Mutating a minibinder against an LEA type 2 family protein

The target is an LEA type 2 family protein from a Gemmatimonadales bacterium.

Target sequence: MTRWLRARLLLGLGALGCAGLPGLPENPDIQLSRVVVRGLGVTGGNLDLVLDVRNPNQFDLRGTRLVAGFEVEDTHVGDVTYDNPYTVPRDGVTDVTLPLRFTWSGVGAAFRSLLGAGDIPYTMKGQATLTAVGTTINVPFTRRGRAPISRVRVSPIP

Starting binder sequence: DEEMFLEALELVLARAIREGEITEEEAERILREVRRGLREGLDPVVFKAEDEDGELYFYVEFSPAQ

The two are predicted to dock like this:
Amino acid sequence: MTRWLRARLLLGLGALGCAGLPGLPENPDIQLSRVVVRGLGVTGGNLDLVLDVRNPNQFDLRGTRLVAGFEVEDTHVGDVTYDNPYTVPRDGVTDVTLPLRFTWSGVGAAFRSLLGAGDIPYTMKGQATLTAVGTTINVPFTRRGRAPISRVRVSPIP
Amino acid sequence: DEEMFLEALELVLARAIREGEITEEEAERILREVRRGLREGLDPVVFKAEDEDGELYFYVEFSPAQ
């Protein structure tokens, strides 16, 4: 009388844990693609941090604010706030450029040496404020890696 | 800060020479212009740029004396 095993008892347990969350927004992937040295002067310099913001969603993301702290080899180089609106198309990528000032007194000798090395090891921590489908979300991010130091572009003539 | 600026500039120019972006003669010209500006009490800022033909170059701008 005990030989009828309910093999189907196992089916109900898996569905609860494996229910995907279709239609939930995925966080964008925010990466530093390159660093542009805009200028070097006596007190410090100006960098552009060029970010790639990748949107894996099937709807546009509209950014209104991006804040980031930038570190090189344990040294805080600076903070930046980007308040200009931008759009990351559905299933697309947009560049966002963060202007950063640094002072020689604020950075270490390792940073100075890296300006001649062609790429830079970094840690970047920040938060992006985005609107998707009428809802505003705040997306924290942390990135570590190496980014190339690319050429400085002269501003276009207005 | 002047010493730090000059050391960083020399490293950047040395890389540019190794990569074939400028010659040693051009790098020496840039350094001469920067050092002259410093002696005159100006604030040099060195930029790296690309012309319409895709050629890389460096140039120096000066702020007024303090």
């Amino acid at each position: 009388m005990t030989r009828w095993l309910r093999a189907r008892l196992l089916l109900g347990l898996g569905a609860l844990g494996c229910a995907g969350l279709p239609g939930l927004p995925e966080n964008p992937d925010i990466q530093l693609s390159r660093v542009v040295v805009r200028g070097l002067g006596v007190t410090g310099g100006n960098l552009d941090l060029v970010l790639d913001v990748r949107n894996p969603n099937q709807f546009d993301l509209r950014g209104t604010r991006l804040v980031a702290g930038f570190e090189v080899e344990d040294t805080h180089v600076g903070d930046v706030t980007y308040d200009n609106p931008y759009t990351v198309p559905r299933d697309g990528v947009t560049d966002v450029t963060l202007p950063l000032r640094f002072t020689w007194s604020g950075v270490g000798a390792a940073f100075r040496s890296l300006l001649g090395a062609g790429d830079i090891p970094y840690t970047m921590k920040g938060q992006a404020t985005l609107t998707a489908v009428g809802t505003t979300i705040n997306v924290p991010f942390t990135r570590r890696g190496r980014a190339p130091i690319s050429r400085v572009r002269v501003s276009p003539i207005p | 800060d002047e010493e730090m600026f000059l050391e960083a500039l020399e490293l950047v120019l040395a890389r540019a020479i190794r990569e074939g972006e400028i010659t040693e003669e051009e790098a020496e010209r840039i350094l001469r212009e920067v050092r002259r500006g410093l002696r005159e009490g100006l604030d040099p800022v060195v930029f790296k740029a690309e012309d319409e033909d895709g050629e890389l170059y460096f140039y120096v701008e000066f702020s007024p004396a303090q």

All structures and mutation effects described here are computed, and none is measured by experiment.

Is the p.Arg18Val mutant predicted to be a poorer binder than the starting design? No, it comes out about equivalent. Arg18, in the binder's first helix, only grazes target Gly116, and valine makes no lasting contact with the target. The long, charged side chain seems to contribute little here, and the starting design stays.

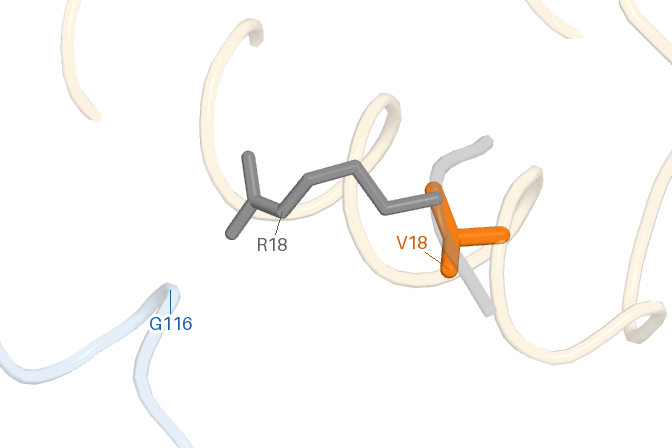
The p.Arg18Val mutation beside target Gly116, with the old side chain in gray, the new one in orange and the target in blue. Dashes in these pictures mark polar contacts in a single prediction; some don't hold up in repeat predictions, and the text doesn't count them.

If p.Phe5Val were made, would predicted binding suffer? Yes, it would. From the first helix, binder Phe5 rests against target Leu40, Gly41, Val42 and Trp104, whereas the valine mutant cannot be placed reliably on the target. Valine is probably too small to cover the nonpolar patch that the aromatic ring spans, and it is also less suited to a helix. Phe5 is kept.

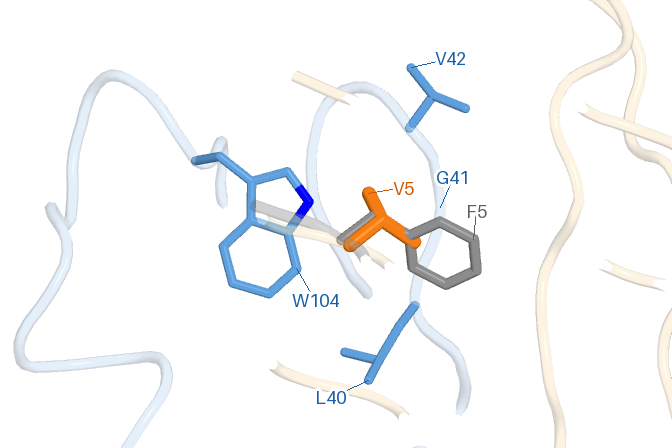
The p.Phe5Val mutation with target Leu40, Gly41, Val42 and Trp104.

Would p.Met4Asp together with p.Glu50Gln strengthen the binder's modelled grip? Yes, the pair strengthens predicted binding. In the first helix, Asp4 lies against target Trp104 and Arg112, as methionine does, and adds a salt bridge to that arginine. In the first strand, position 50 trades glutamate's salt bridge with target Arg151 for a hydrogen bond from glutamine to target Arg153. Binder Arg18 also gains a hydrogen bond to the backbone of target Gly116. Either mutation could be responsible, and both are carried forward in the best design so far.

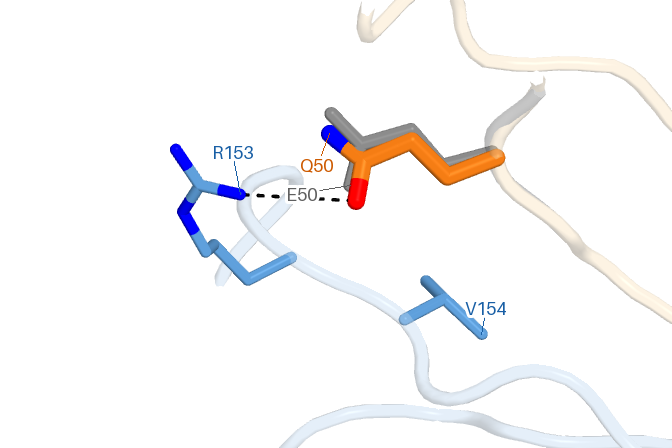
The p.Glu50Gln mutation near target Arg153 and Val154, with the old binder overlaid on the new pose.

Is the p.Leu9Lys mutant a weaker or stronger predicted partner for the target? Far weaker, by the computation. Leu9, in the binder's first helix, makes only light contact with target Leu40, yet with lysine no dependable bound arrangement emerges. A likely reason is that this nonpolar spot needs leucine's particular fit and accommodates a charge poorly. Leucine stays.

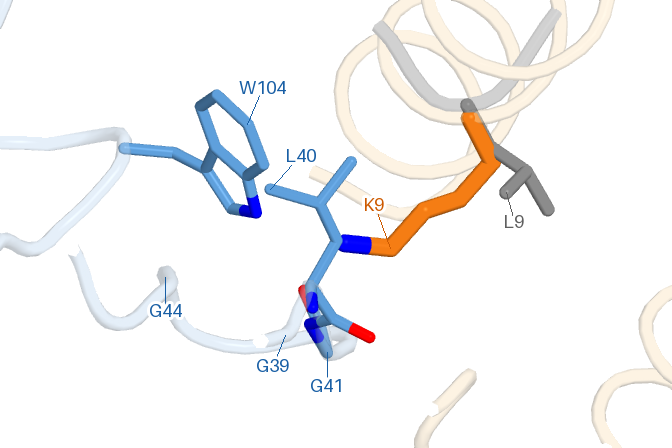
The p.Leu9Lys mutant overlaid on the earlier design's pose, with target Gly39, Leu40, Gly41, Gly44 and Trp104.

Does p.Phe47Asn leave the computed affinity unchanged? No, predicted affinity actually increases. Position 47 lies in the binder's first strand, where phenylalanine and asparagine alike just brush target Arg38 and Gly39. The contacts do not explain the gain, though they suggest that an aromatic ring is unnecessary here. Asn47 joins the best design so far.

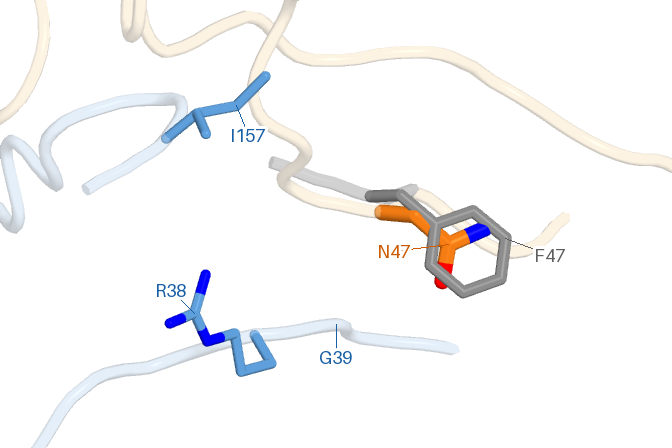
The p.Phe47Asn mutation with target Arg38, Gly39 and Ile157.

Is the p.Lys48Ile mutant expected to bind more poorly than the best design so far? No, it is predicted to be a far better binder. Lys48, in the binder's first strand, forms a backbone hydrogen bond with target Arg38. Isoleucine retains that bond and also nestles against target Val37, Arg38 and Arg151. Its branched, nonpolar side chain suits a strand, and removing a positive charge near these arginines plausibly helps too.

Elsewhere, binder Leu9 settles onto target Leu40. Binder Arg15 loses its contact with target Gly118 and its hydrogen bond to the backbone of target Ile149, and binder Glu19 loses a backbone hydrogen bond to target Arg151. These losses are apparently outweighed, and Ile48 is carried forward.

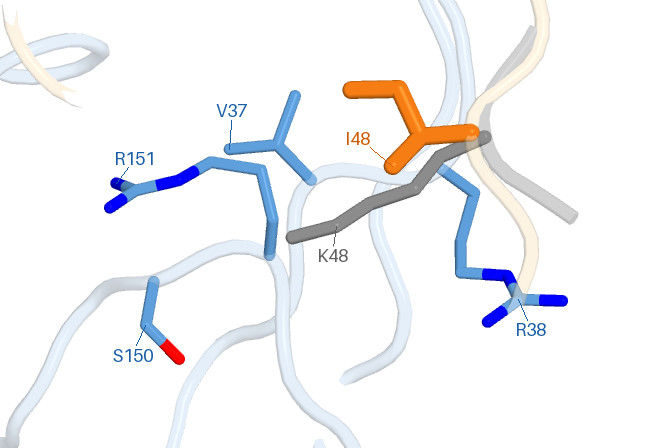
The p.Lys48Ile mutation with target Val37, Arg38, Ser150 and Arg151.

Would p.Val45Thr tighten the modelled hold on the target? No, predicted binding stays roughly where it is. At this position in the first strand, both residues only skim target Leu40 and Gly41. Threonine has nearly the shape of valine, and its hydroxyl seems to bring neither benefit nor cost. The binder keeps Val45.

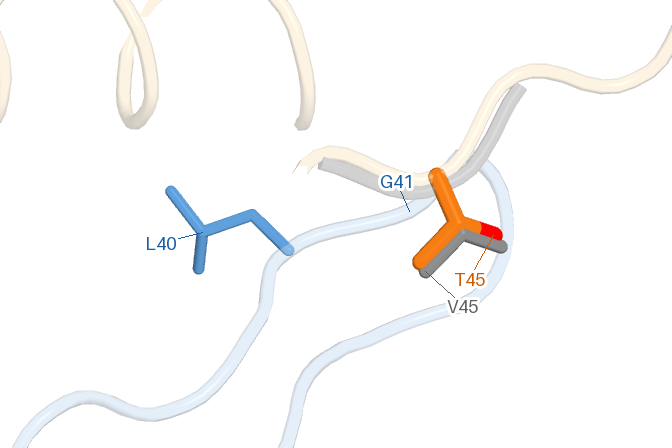
The p.Val45Thr mutation with target Leu40 and Gly41.

Is the p.Glu21Asp mutant modelled as a weaker or stronger partner? Weaker, the prediction says. Glu21, in a binder loop, forms a salt bridge with target Arg151, and the shorter aspartate keeps the bridge while pressing against that arginine. Binder Glu19 gains a salt bridge to it as well, and binder Arg15 and Arg18 gain hydrogen bonds to the target backbone at Ile149 and Gly116, respectively. However, binder Ile48 loses its packing against target Arg151, which may be worth more than the added polar contacts. Glu21 remains.

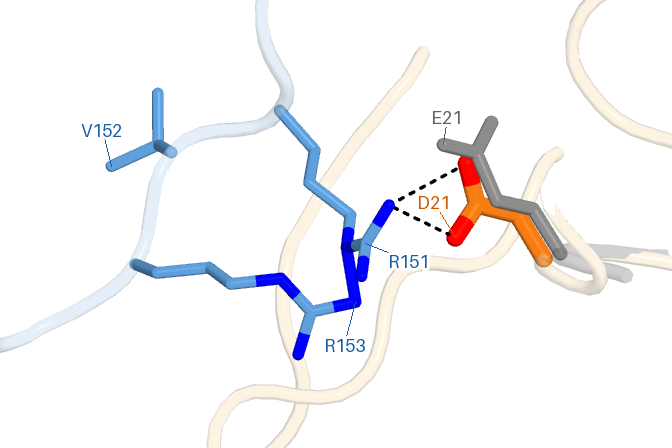
The p.Glu21Asp mutation with target Arg151, Val152 and Arg153.

Does p.Glu2Tyr leave predicted affinity intact? Yes, it is essentially unchanged. At the start of the binder's first helix, glutamate hardly reaches target Val42, while tyrosine lies against it. Meanwhile, the backbone hydrogen bond between binder Asp1 and that same valine disappears. The gain and the loss may cancel, and the mutation is not adopted.

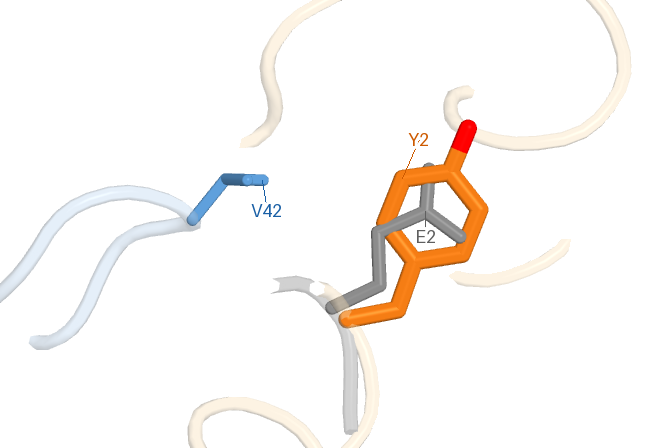
The p.Glu2Tyr mutation with target Val42.

Is the p.Asp4Glu mutant computed to be a poorer binder than the best design so far? No, it is about equivalent. Like aspartate, glutamate sits against target Trp104 and Arg112 and forms a salt bridge with the arginine. This helix position appears to have room for the longer side chain without profiting from it. The binder retains Asp4.

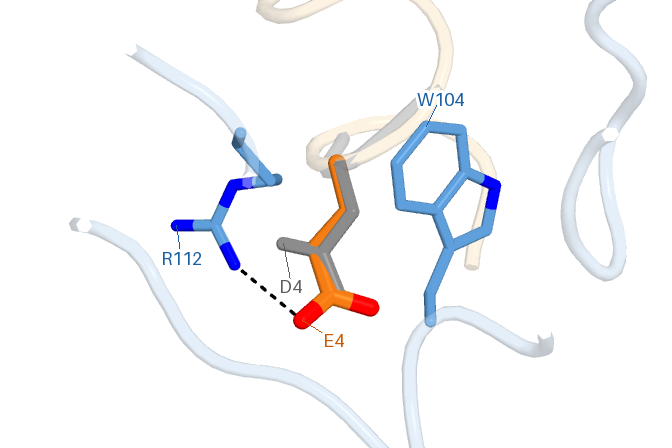
The p.Asp4Glu mutation with target Trp104 and Arg112.

If p.Ala16Pro and p.Pro44Lys were made together, would modelled binding suffer? Yes, and severely. Binder Ala16, in the first helix, lightly touches target Arg151, and binder Pro44, in the first strand, rests on target Val42. The double mutant has no trustworthy placement on the target. Proline lacks the backbone hydrogen that a helix needs and may distort it, while lysine may be a poor substitute for a compact ring against valine. The two effects cannot be separated, and neither mutation is kept.

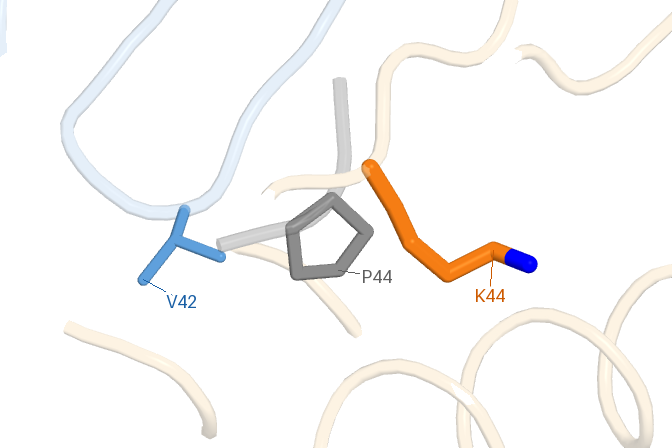
The p.Pro44Lys mutation with target Val42.

Would p.Gln50Ile strengthen the predicted grip? No, it weakens it. In the best design so far, binder Gln50 lies against target Val152 and hydrogen bonds to the target backbone at Arg153 and Val154. Isoleucine preserves the packing, but its side chain cannot form hydrogen bonds. That loss is the likely cost, and a new bond from binder Arg15 to the backbone of target Ala117 does not appear to repay it. Gln50 stays.

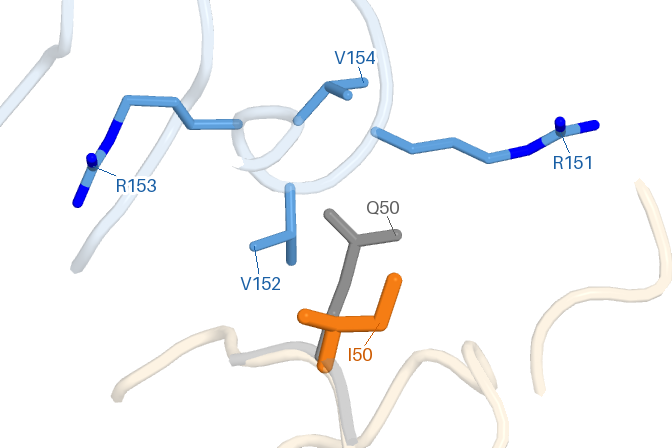
The p.Gln50Ile mutation with target Arg151, Val152, Arg153 and Val154.

Is the p.Leu9Ile mutant expected to be a weaker or stronger partner? Far weaker, it appears from the prediction. Both side chains sit against target Leu40, so the visible differences lie elsewhere. Binder Asp1 loses its backbone hydrogen bond with target Val42, and binder Ile48 loses its packing against target Arg38. In exchange, binder Arg15 bonds to the backbone of target Ile149, and binder Glu19 forms a salt bridge with target Arg151.

Isoleucine branches closer to the backbone than leucine, which may alter how the helix is seated. Taken with the lysine mutant, this suggests that position 9 depends on shape, and that being nonpolar is not enough. Leucine is retained.

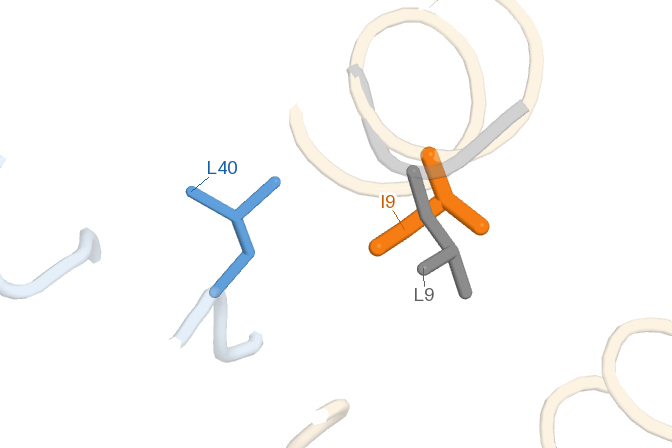
The p.Leu9Ile mutation with target Leu40.

Do p.Glu55Asp and p.Leu56Tyr together leave computed affinity intact? No, predicted affinity drops steeply. Both lie in the binder's second strand, where neither acid at position 55 keeps contact with the target. Binder Leu56 rests against target Arg151 and Val152, whereas tyrosine lies against target Arg153 and makes a backbone hydrogen bond with target Val154.

The binder also shifts on the target. Its Leu9 comes off target Leu40, its Ile48 comes off target Arg151, and its Gln50 loses the bond to the backbone of target Arg153. New contacts form from binder Ala8, Glu19 and Glu21 to target Arg112, Arg151 and Val152, respectively. The bulky tyrosine is a plausible cause of the shift, but it is not tested alone. Both mutations are set aside.

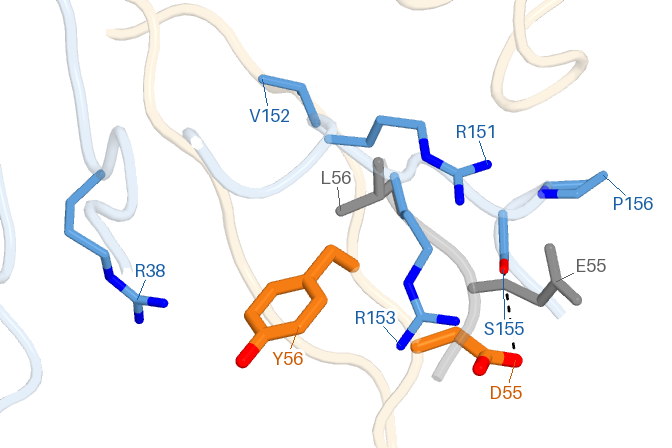
The p.Leu56Tyr and p.Glu55Asp mutations with target Arg38, Arg151, Val152, Arg153, Ser155 and Pro156.

Is the p.Asp4Trp mutant a poorer predicted binder than the best design so far? No, it is roughly equivalent. Tryptophan still lies against target Trp104 and Arg112, but it cannot form the salt bridge. Either that bridge contributes little or the large ring compensates for it, which is a reason for caution in crediting the earlier paired gain to the charge at position 4. Asp4 stays in the binder.

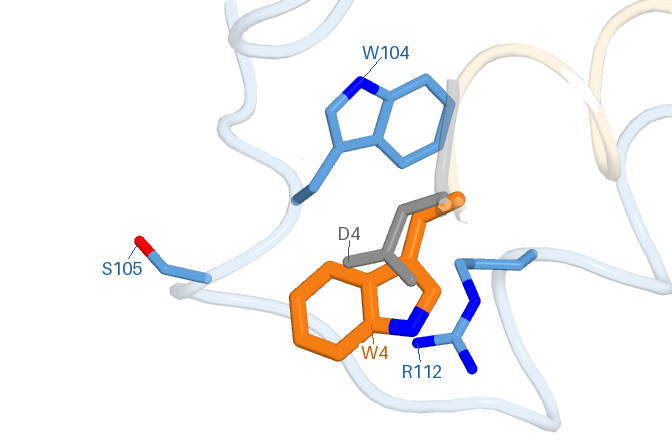
The p.Asp4Trp mutation with target Trp104, Ser105 and Arg112.

If p.Leu38Val were made, would predicted binding suffer? No, it would hold about steady. From the binder's second helix, leucine and valine each make only glancing contact with target Val42. Binder Asp1 loses its backbone hydrogen bond with that residue, as it does with p.Glu2Tyr, so this bond seems dispensable. The mutation is not carried forward.

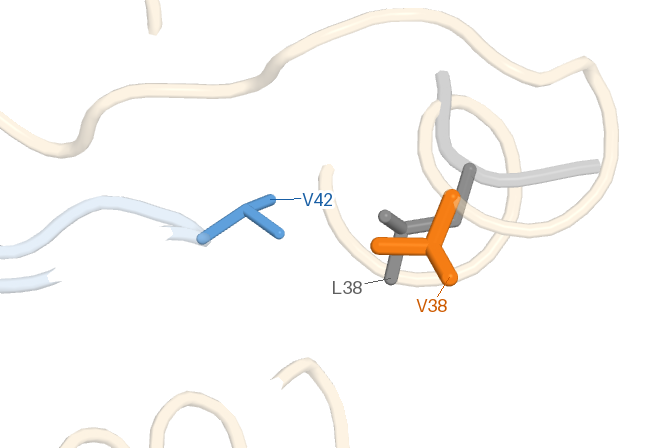
The p.Leu38Val mutation with target Val42.

The best design overall carries p.Met4Asp, p.Phe47Asn, p.Lys48Ile and p.Glu50Gln. It is predicted to bind far better than the starting design, and its interface is modelled with confidence.

Final binder sequence: DEEDFLEALELVLARAIREGEITEEEAERILREVRRGLREGLDPVVNIAQDEDGELYFYVEFSPAQ

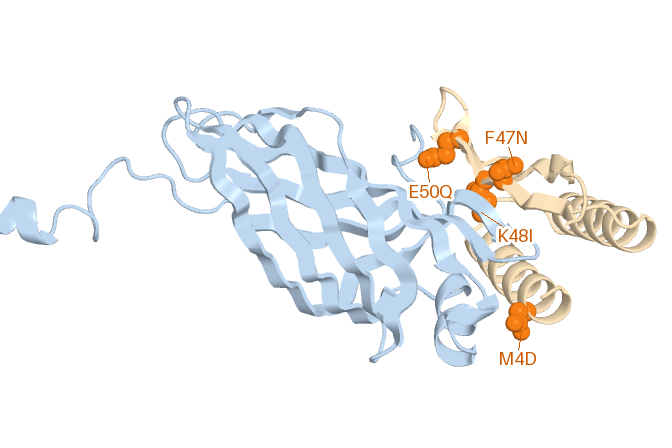
The whole final complex, with the target in pale blue, the binder in pale orange and the side chains that differ from the start as orange spheres.

What, then, does this target want from a binder? Along the binder's first helix, the predictions favor well-fitted nonpolar side chains: phenylalanine at position 5 across target Leu40, Gly41, Val42 and Trp104, and leucine at position 9 against target Leu40. Along the first strand, they favor backbone pairing from positions 46 and 48 to target Leu40 and Arg38, with isoleucine at 48 packed against target Val37, Arg38 and Arg151. Asparagine is preferred to phenylalanine at 47, for reasons the contacts leave open. Facing the target's stretch from Arg151 to Val154, they favor glutamate at 21, a hydrogen-bonding glutamine at 50 and, less certainly, leucine at 56.

The changes tried singly at binder positions 2, 4, 18, 38 and 45 make little predicted difference. The predictions argue against valine at 5, lysine or isoleucine at 9, a shorter acid at 21 and a nonpolar replacement at 50. They also disfavor proline at 16 combined with lysine at 44, and aspartate at 55 combined with tyrosine at 56. Across these mutants, they favor preserving the packing around binder positions 5, 9 and 48 over collecting extra polar contacts elsewhere.